Q: The target is a pyridoxamine 5'-phosphate oxidase family protein from Aeromicrobium: MSQTGPTVLDHDEALALLGAGVVGRIAFVDHDGTLQLVPVNYRELDGDVFWLTAAGGILARSADADQVAFQVDHHDDTFQSGWSILLRGRAEVVHDEGLAATLADRGLRPWAPGERTTLVRLRAAAMTGRRVRLAPA

The starting nanobody, numbered sequentially like the target, is: QVQLVESGGGLVQAGGSLRLSCAASRSTETVPYFGWYRQAPGKQRELVADILLKGSTDYADSVKGRFTIARDNAKNTAYLQMNSLKPEDTAVYYCNAIIYGSGPNGLWGQGTQVTVSS

A model of the two together, with the target as the first chain:
């Protein structure tokens, strides 16, 4: 009998799946009270999530927010395998060129080649993960 | 580049057994997810079994009790032991692996044919 409801992922299993993803979404309340929800290319490193943004852009303002949420999910095209991972924490601008080079080697790239970009880190304070699969038809 | 190397398919009589293998060659990190899928002629692809990093498994109802998925993390290899095979198990079997930075769709093997004669 197949499992059809969500189950909580083990922490290390969720972390490994977070590391496999490349696109997620961040959410935060902006300085004017607007709730932002923005897709990002990301990479996980050592439990933290990193993305690149234009200086002064909407994603850079996430570093000013009291709390940032990040979410990534997956399902296969049969909808029989899937998971969702949610992080909460605080974002900060990173000024470490060595760390930026490490993340670039691991696949984090700017949207446009040659564009100057700001590196932002989400320091995860909480992570939850769930396996989700659709009930058989 | 990481590649999936599948093996173990073939022709077998009903009631027989086969063991499929899928190795993630050149992977330097333990693979977070392996899944075995199958597609019979004229049918949609379906998940057969999958396994996570610490051995959490799931199975399609049609194979539960007959098939067992396992993994060897040191070899980055998943195995599908298929017992009590039925003609309805005839399909091309595909390995799926999700690795660091691969994206959620991951990598797919070329497929291996399993044919169960009645």
């Amino acid at each position: 009998m197949s499992q059809t409801g969500p189950t909580v992922l083990d922490h290390d299993e969720a972390l490994a799946l977070l590391g496999a993803g490349v696109v997620g979404r961040i959410a935060f309340v902006d300085h004017d009270g607007t709730l932002q929800l923005v897709p990002v290319n990301y990479r996980e490193l050592d439990g933290d999530v990193f993305w690149l943004t234009a200086a002064g852009g909407i994603l850079a303002r996430s570093a000013d927010a009291d709390q940032v949420a990040f979410q990534v999910d997956h399902h296969d095209d049969t909808f029989q395998s899937g998971w969702s991972i949610l992080l909460r924490g605080r974002a900060e601008v990173v000024h470490d060129e060595g760390l930026a080079a490490t993340l670039a080697d691991r696949g984090l790239r700017p949207w446009a080649p040659g564009e100057r970009t700001t590196l932002v880190r989400l320091r995860a304070a909480a992570m939850t993960g769930r396996r989700v699969r659709l009930a058989p038809a | 580049q990481v590649q999936l190397v599948e093996s173990g398919g073939g022709l077998v009589q009903a009631g027989g057994s086969l063991r499929l293998s899928c190795a993630a060659s050149r992977s330097t990190e333990t693979v977070p997810y392996f899944g075995w899928y199958r597609q019979a002629p004229g049918k949609q692809r379906e998940l057969v079994a999958d396994i996570l990093l610490k051995g959490s498994t799931d199975y399609a109802d049609s194979v539960k009790g007959r098939f067992t998925i396992a993994r060897d993390n040191a070899k980055n290899t998943a195995y599908l032991q298929m017992n009590s095979l039925k003609p309805e198990d005839t399909a091309v079997y595909y390995c799926n692996a999700i690795i660091y930075g691969s994206g959620p769709n991951g990598l797919w093997g070329q497929g291996t044919q399993v044919t169960v004669s009645s």

A: Every structure and binding outcome here is predicted, not measured.

Q: The first round gives the nanobody asparagine in place of Asp58, which forms a salt bridge with the target's Arg133, and tyrosine in place of Gly101, whose backbone bonds to the target's Gly19. What happens?

A: The pair is predicted to boost binding and becomes the template, the design that later substitutions build on. Tyr101 keeps the backbone bond while packing against and hydrogen bonding to the target's Arg106. That may outweigh the lost bridge, though neither substitution is tested alone.

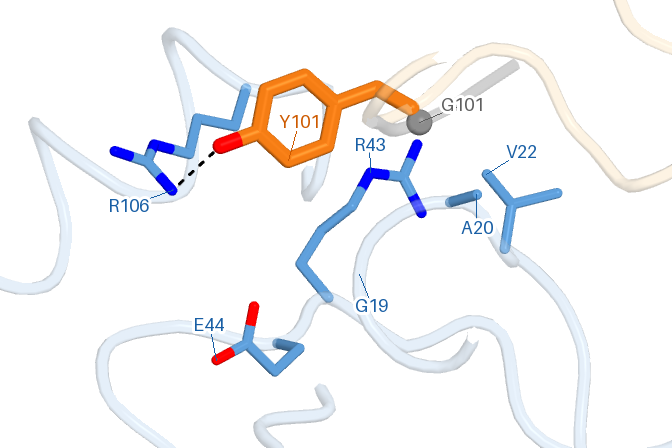
Tyrosine in place of Gly101 near the target's Gly19 and Arg106, with old side chains gray, new ones orange and target residues blue. Only one of the repeated predictions is pictured each time, with dashes for its possible hydrogen bonds; some don't hold up in repeat predictions, and the text doesn't count them.

Q: Next come leucine in place of Tyr33, asparagine in place of Ser56 and glycine in place of Tyr101. On the target, Tyr33 touches Ser81 and Trp83, Ser56 makes backbone bonds to Glu13 and Arg131, and Tyr101 meets Gly19 and Arg106.

A: Predicted binding is about unchanged, so the template stays. Leu33 makes little contact and Gly101 loses the target's Arg106, but Asn56 keeps its backbone bonds and adds a hydrogen bond to Arg131. Gains and losses may cancel.

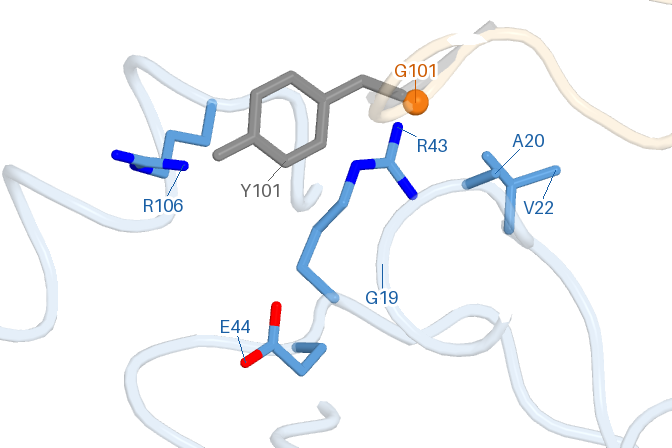
Glycine in place of Tyr101, with the target's Gly19, Arg43 and Arg106.

Q: What about glutamine in place of Ser56, tryptophan in place of Tyr100 and threonine in place of Asn105? Tyr100 rests on the target's Ala16 and Gly19, while Asn105 grazes its His74.

A: These are predicted to diminish binding sharply. Gln56 loses serine's backbone bonds, Trp100 retains only the target's Gly19, and Thr105 stays marginal. Either larger side chain may fit poorly.

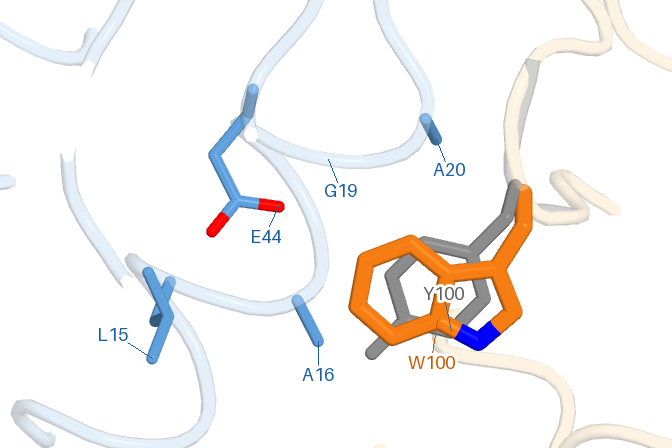
Tryptophan in place of Tyr100, beside the target's Ala16 and Gly19.

Q: Suppose we take tyrosine in place of Ser56, with its backbone bonds, and glutamate in place of Asn58, which brushes the target's Arg131 and Arg133?

A: Expect this to diminish binding greatly. Glu58 gains a salt bridge with the target's Arg133, but Tyr56 loses the backbone bonds. Since serine and asparagine keep them and glutamine does not, position 56 seems to need a compact residue.

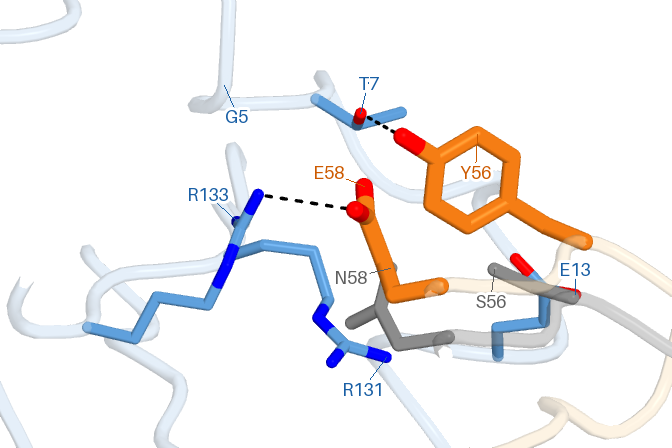
Tyrosine in place of Ser56 and glutamate in place of Asn58, near the target's Glu13, Arg131 and Arg133.

Q: Now try glycine in place of Leu52, asparagine in place of Ser102 and glycine in place of Pro104. On the target, Leu52 packs against Glu13, Leu17 and Arg131, Ser102 skims Ala20, and Pro104 contacts His74.

A: The combination is predicted to diminish binding severely, and no reliable complex emerges. Stripping away the leucine and proline plausibly removes packing and loosens both loops.

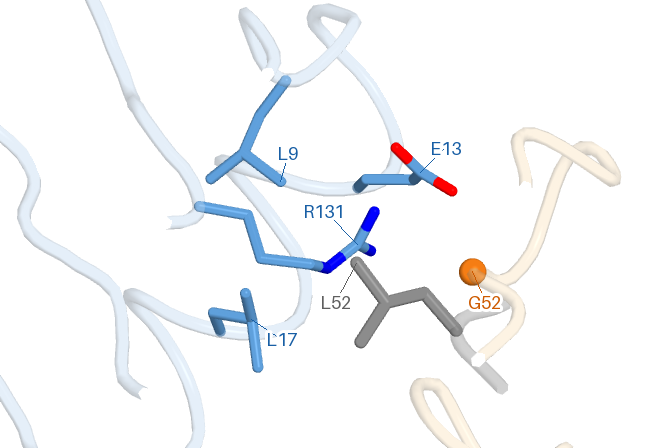
Glycine in place of Leu52, with the target's Glu13, Leu17 and Arg131.

Q: How about isoleucine in place of Leu53, threonine in place of Tyr59 and leucine in place of Gly103? Leu53 lightly touches the target's Asp12, Glu13 and Ala16, Tyr59 grazes its Arg133, and Gly103 bonds backbone to backbone with its Ala20.

A: This set is predicted to boost binding and becomes the template. Ile53 settles against those same helix residues, and Thr59 has no stable contact. Leu103 keeps the backbone bond while covering the target's Ala20, Gly21 and His74, so added nonpolar packing probably helps.

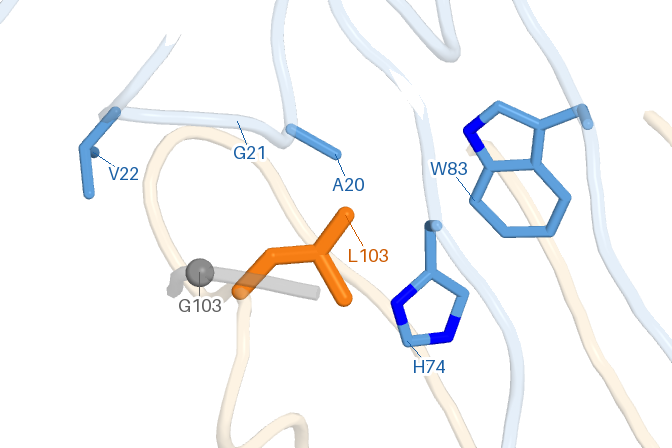
Leucine in place of Gly103, beside the target's Ala20, Gly21 and His74.

Q: What of phenylalanine in place of Tyr33, which meets the target's Ser81 and Trp83, and leucine in place of Ile51, which hardly reaches its Arg131?

A: Binding is predicted to hold about level, and the template stands. Phe33 still lies against the target's Trp83, and Leu51 makes no lasting contact. The tyrosine's hydrogen bond to Ser81 appears dispensable.

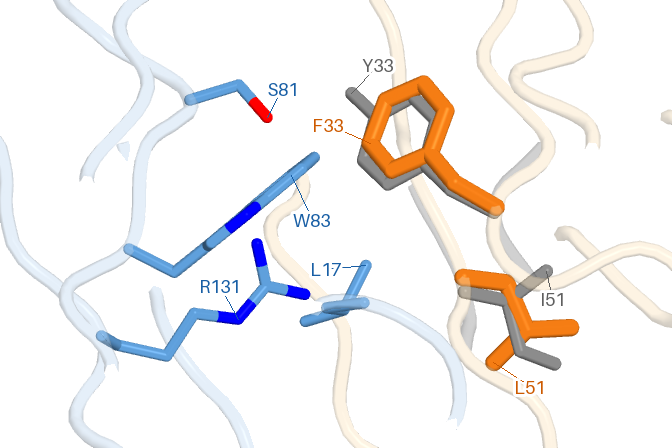
Phenylalanine in place of Tyr33 and leucine in place of Ile51, near the target's Ser81, Trp83 and Arg131.

Q: Consider tyrosine in place of Asp50, aspartate in place of Asn58 and serine in place of Tyr101. On the target, Asp50 bonds to Ser81 and pairs with Arg131, Asn58 now leans on Arg133, and Tyr101 touches Gly19, Ala20, Arg43, Glu44 and Arg106.

A: Together they are predicted to diminish binding heavily, and the nanobody shifts. Asp58 bridges to the target's Arg133, but Tyr50 merely rests on Arg131 and Ser101 loses contact. Glycine at 101 was tolerated earlier, so losing Asp50's charge is a reasonable suspect.

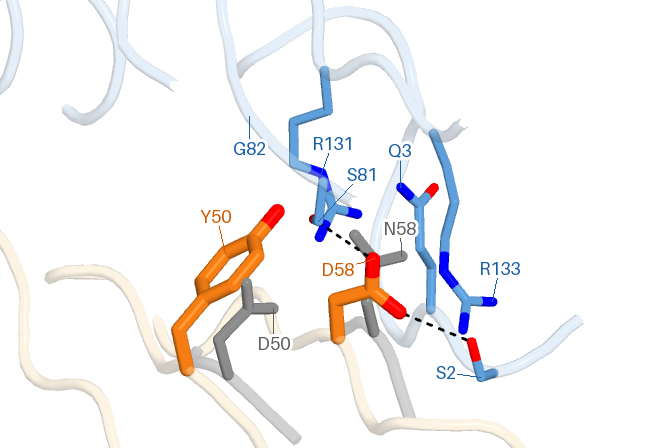
Aspartate in place of Asn58 and tyrosine in place of Asp50, with the target's Ser81, Arg131 and Arg133.

Q: And proline in place of Leu52, serine in place of Gly55 and glutamate in place of Tyr101? Leu52 and Tyr101 have the contacts already described, and Gly55's backbone bonds to the target's Glu13.

A: They should diminish predicted binding drastically, and the nanobody finds no dependable position. Proline or serine could distort the CDR2 loop, while glutamate gives up the aromatic packing.

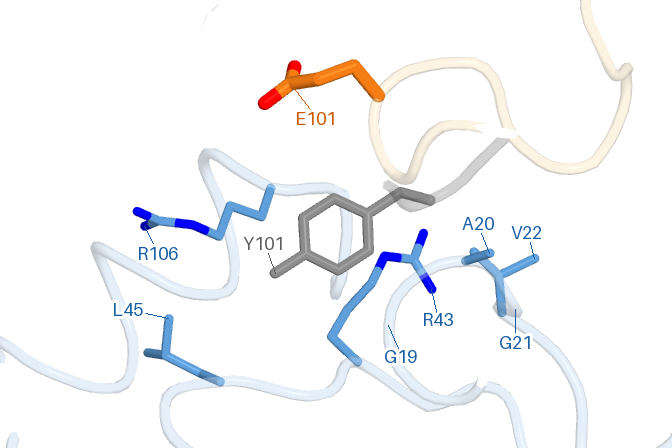
Glutamate in place of Tyr101, overlaid on the template's pose near the target's Gly19, Arg43 and Arg106.

Q: Then there is arginine in place of Leu52, methionine in place of Ile98 and tyrosine in place of Leu103. On the target, these residues touch the Leu17 patch, Trp83, and the Ala20 to His74 patch, respectively.

A: This trio is expected to diminish binding steeply, leaving the pose uncertain. Arginine would bring positive charge beside the target's Arg131, though the other substitutions may contribute.

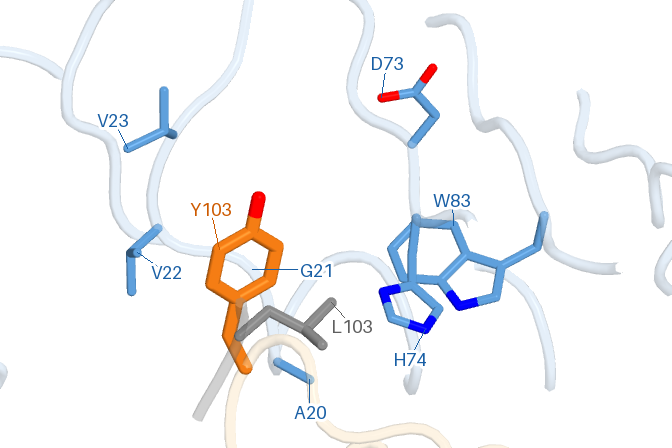
Tyrosine in place of Leu103, with the target's Ala20, Gly21 and His74.

Q: What follows from glutamine in place of Ile51, phenylalanine in place of Leu52 and leucine in place of Ser102? Ile51 is peripheral, Leu52 sits against the target's Leu17, and Ser102 now shares a backbone bond with its Ala20.

A: The prediction is that they greatly diminish binding, with no trustworthy arrangement. Phenylalanine is hydrophobic like leucine, but its ring may be too broad here.

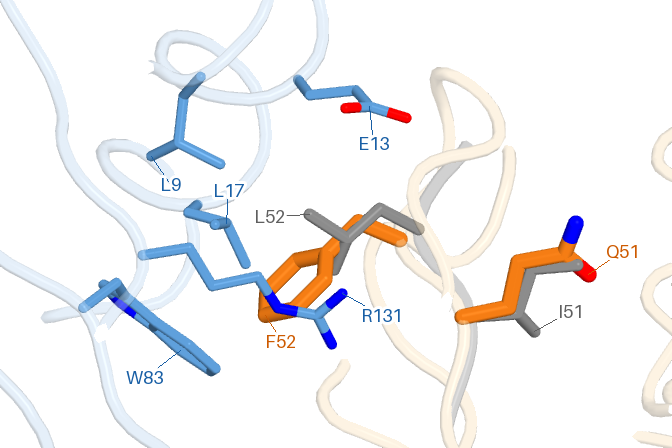
Phenylalanine in place of Leu52 and glutamine in place of Ile51, overlaid on the template's pose by the target's Leu17 and Arg131.

Q: Take phenylalanine in place of Leu52 with different partners: threonine in place of Tyr33, which lies on the target's Trp83, and threonine in place of Ile99, which skims its Ala20.

A: These too are predicted to diminish binding sharply, without a settled pose. Phe52 is shared with the previous round, which strengthens the suspicion without isolating it.

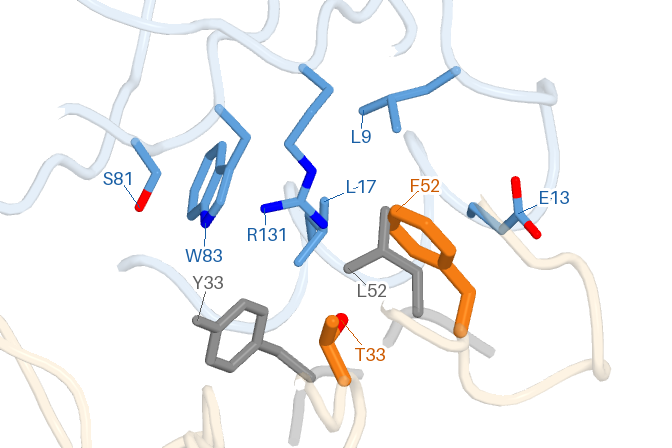
Phenylalanine in place of Leu52 and threonine in place of Tyr33, near the target's Leu17, Trp83 and Arg131.

Q: What about threonine in place of Leu52, lysine in place of Asn58 and phenylalanine in place of Ser102? The old residues meet the target at Leu17, Arg133 and Ala20, respectively.

A: Modelled binding is strongly diminished, and no convincing complex forms. Threonine may be too short to fill leucine's space, and lysine could repel the target's arginines.

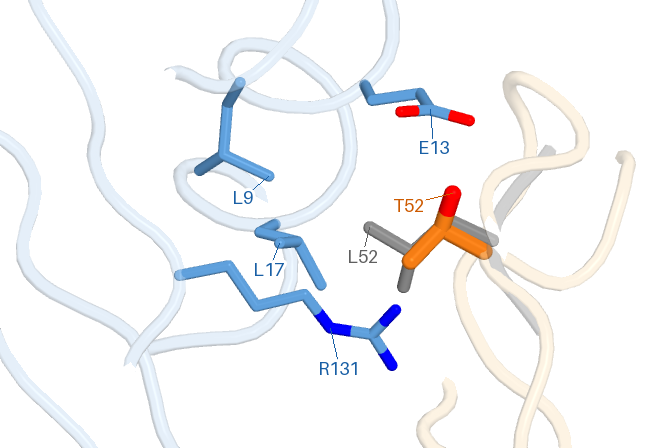
Threonine in place of Leu52, overlaid on the template's pose beside the target's Glu13, Leu17 and Arg131.

Q: How does arginine in place of Leu52 fare with glycine in place of Asn58? The leucine lies among the target's Glu13, Leu17 and Arg131, and the asparagine against its Arg133.

A: The pair is predicted to diminish binding by a wide margin. Arg52 forms a salt bridge with the target's Glu13 but sits close to its Arg131 and Arg133, and Gly58 has no firm contact. The pose shifts and the nanobody's Tyr33 leaves the target's Trp83. Repulsion and lost packing probably outweigh the bridge.

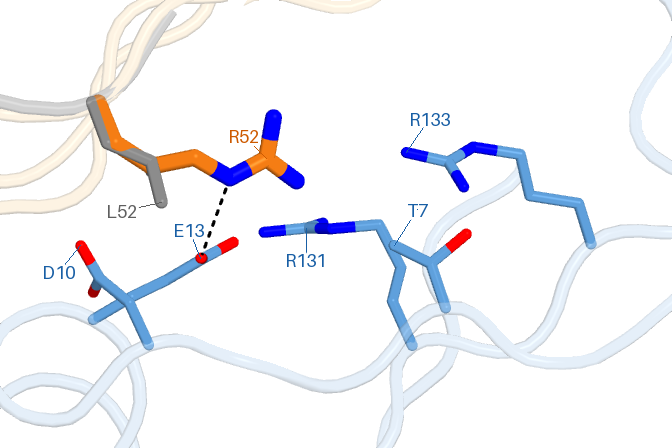
Arginine in place of Leu52, with the template overlaid on the new pose near the target's Glu13, Arg131 and Arg133.

Q: Next are leucine in place of Ile53, glycine in place of Leu103 and tyrosine in place of Pro104. On the target, Ile53 covers Asp12, Glu13 and Ala16, Leu103 covers Ala20, Gly21 and His74, and Pro104 now only brushes His74.

A: This is predicted to boost binding, making it the template. Leu53 keeps the target's Ala16, and Gly103 its backbone bond. Tyr104 hydrogen bonds to the backbone of the target's Leu17 and nestles among Leu17, Ala20, Gly21, Val72, Asp73, His74 and Trp83. The other substitutions restore starting residues, so filling this largely nonpolar pocket likely explains the gain.

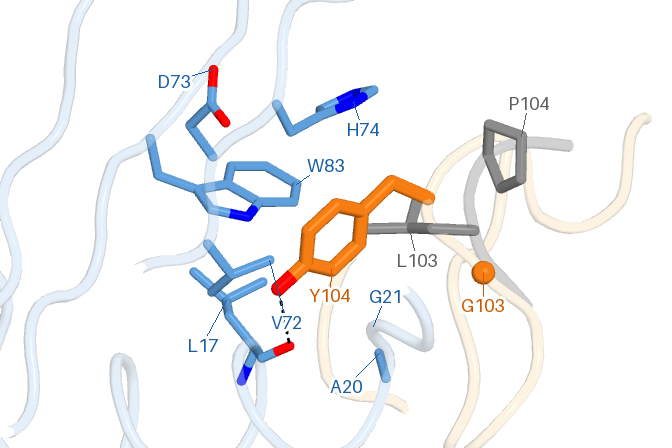
Tyrosine in place of Pro104 and glycine in place of Leu103, with the target's Leu17, Ala20, His74 and Trp83.

Q: And glutamine in place of Gly103, which bonds to the target's Ala20, with leucine in place of Tyr104, which occupies that pocket?

A: They are predicted to diminish binding substantially. Gln103 touches the target's Val22 but loses the backbone bond. Leu104 contacts the target's Ala20, Gly21 and His74 but no longer Leu17, Val72 or Trp83, suggesting that it lacks tyrosine's reach.

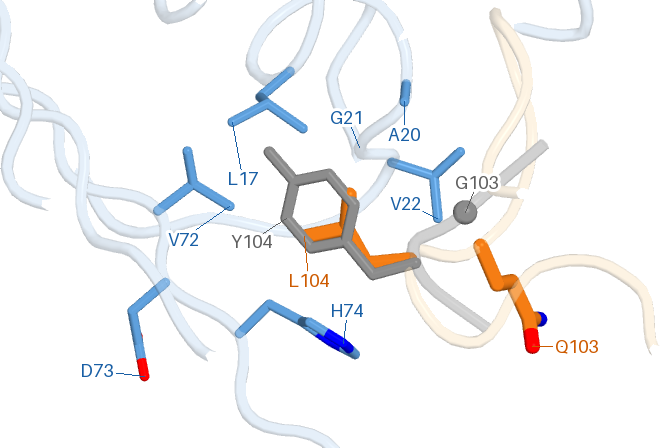
Leucine in place of Tyr104 and glutamine in place of Gly103, near the target's Leu17, Ala20, Val22 and His74.

Q: Which design comes out best?

A: The template from round fifteen, which carries Asn58, Thr59, Tyr101 and Tyr104. Its modelled interface is confident, and it is predicted to bind far better than the start: QVQLVESGGGLVQAGGSLRLSCAASRSTETVPYFGWYRQAPGKQRELVADILLKGSTNTADSVKGRFTIARDNAKNTAYLQMNSLKPEDTAVYYCNAIIYYSGYNGLWGQGTQVTVSS

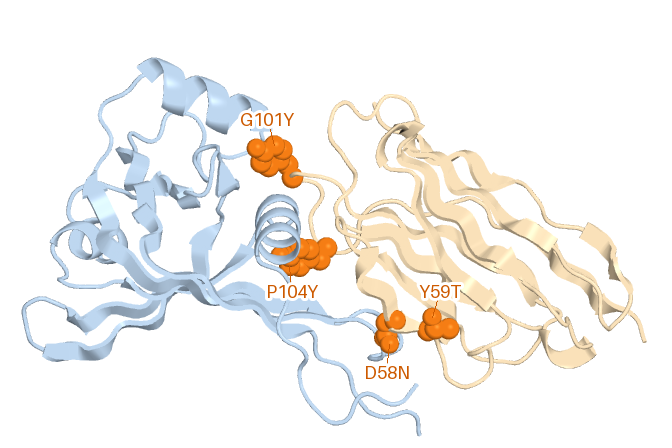
The final complex, with the target pale blue, the nanobody pale orange and side chains that differ from the start as orange spheres.

Q: What does this target want from a binder?

A: The predictions favor tyrosine at nanobody position 104, reaching the target's Leu17 and Trp83, with glycine at 103 and backbone bonds from CDR3 to the target's Gly19 and Ala20. Tyrosines at 100 and 101 add packing, though 101 seems less essential.

In CDR2 they favor leucine at 52 against the target's Leu17, aspartate at 50 opposite its Arg131, and a compact residue at 56. Either tyrosine or phenylalanine suits position 33, over the target's Trp83. The nanobody's Arg45 and Lys54 pair with the target's Asp77 and Asp12, but their importance is untested.

The predictions argue against replacing Leu52, placing long or bulky side chains at 56, bringing positive charge near the target's Arg131 and Arg133, or trading packing for a salt bridge. Because substitutions always come in groups, each of these preferences is an inference.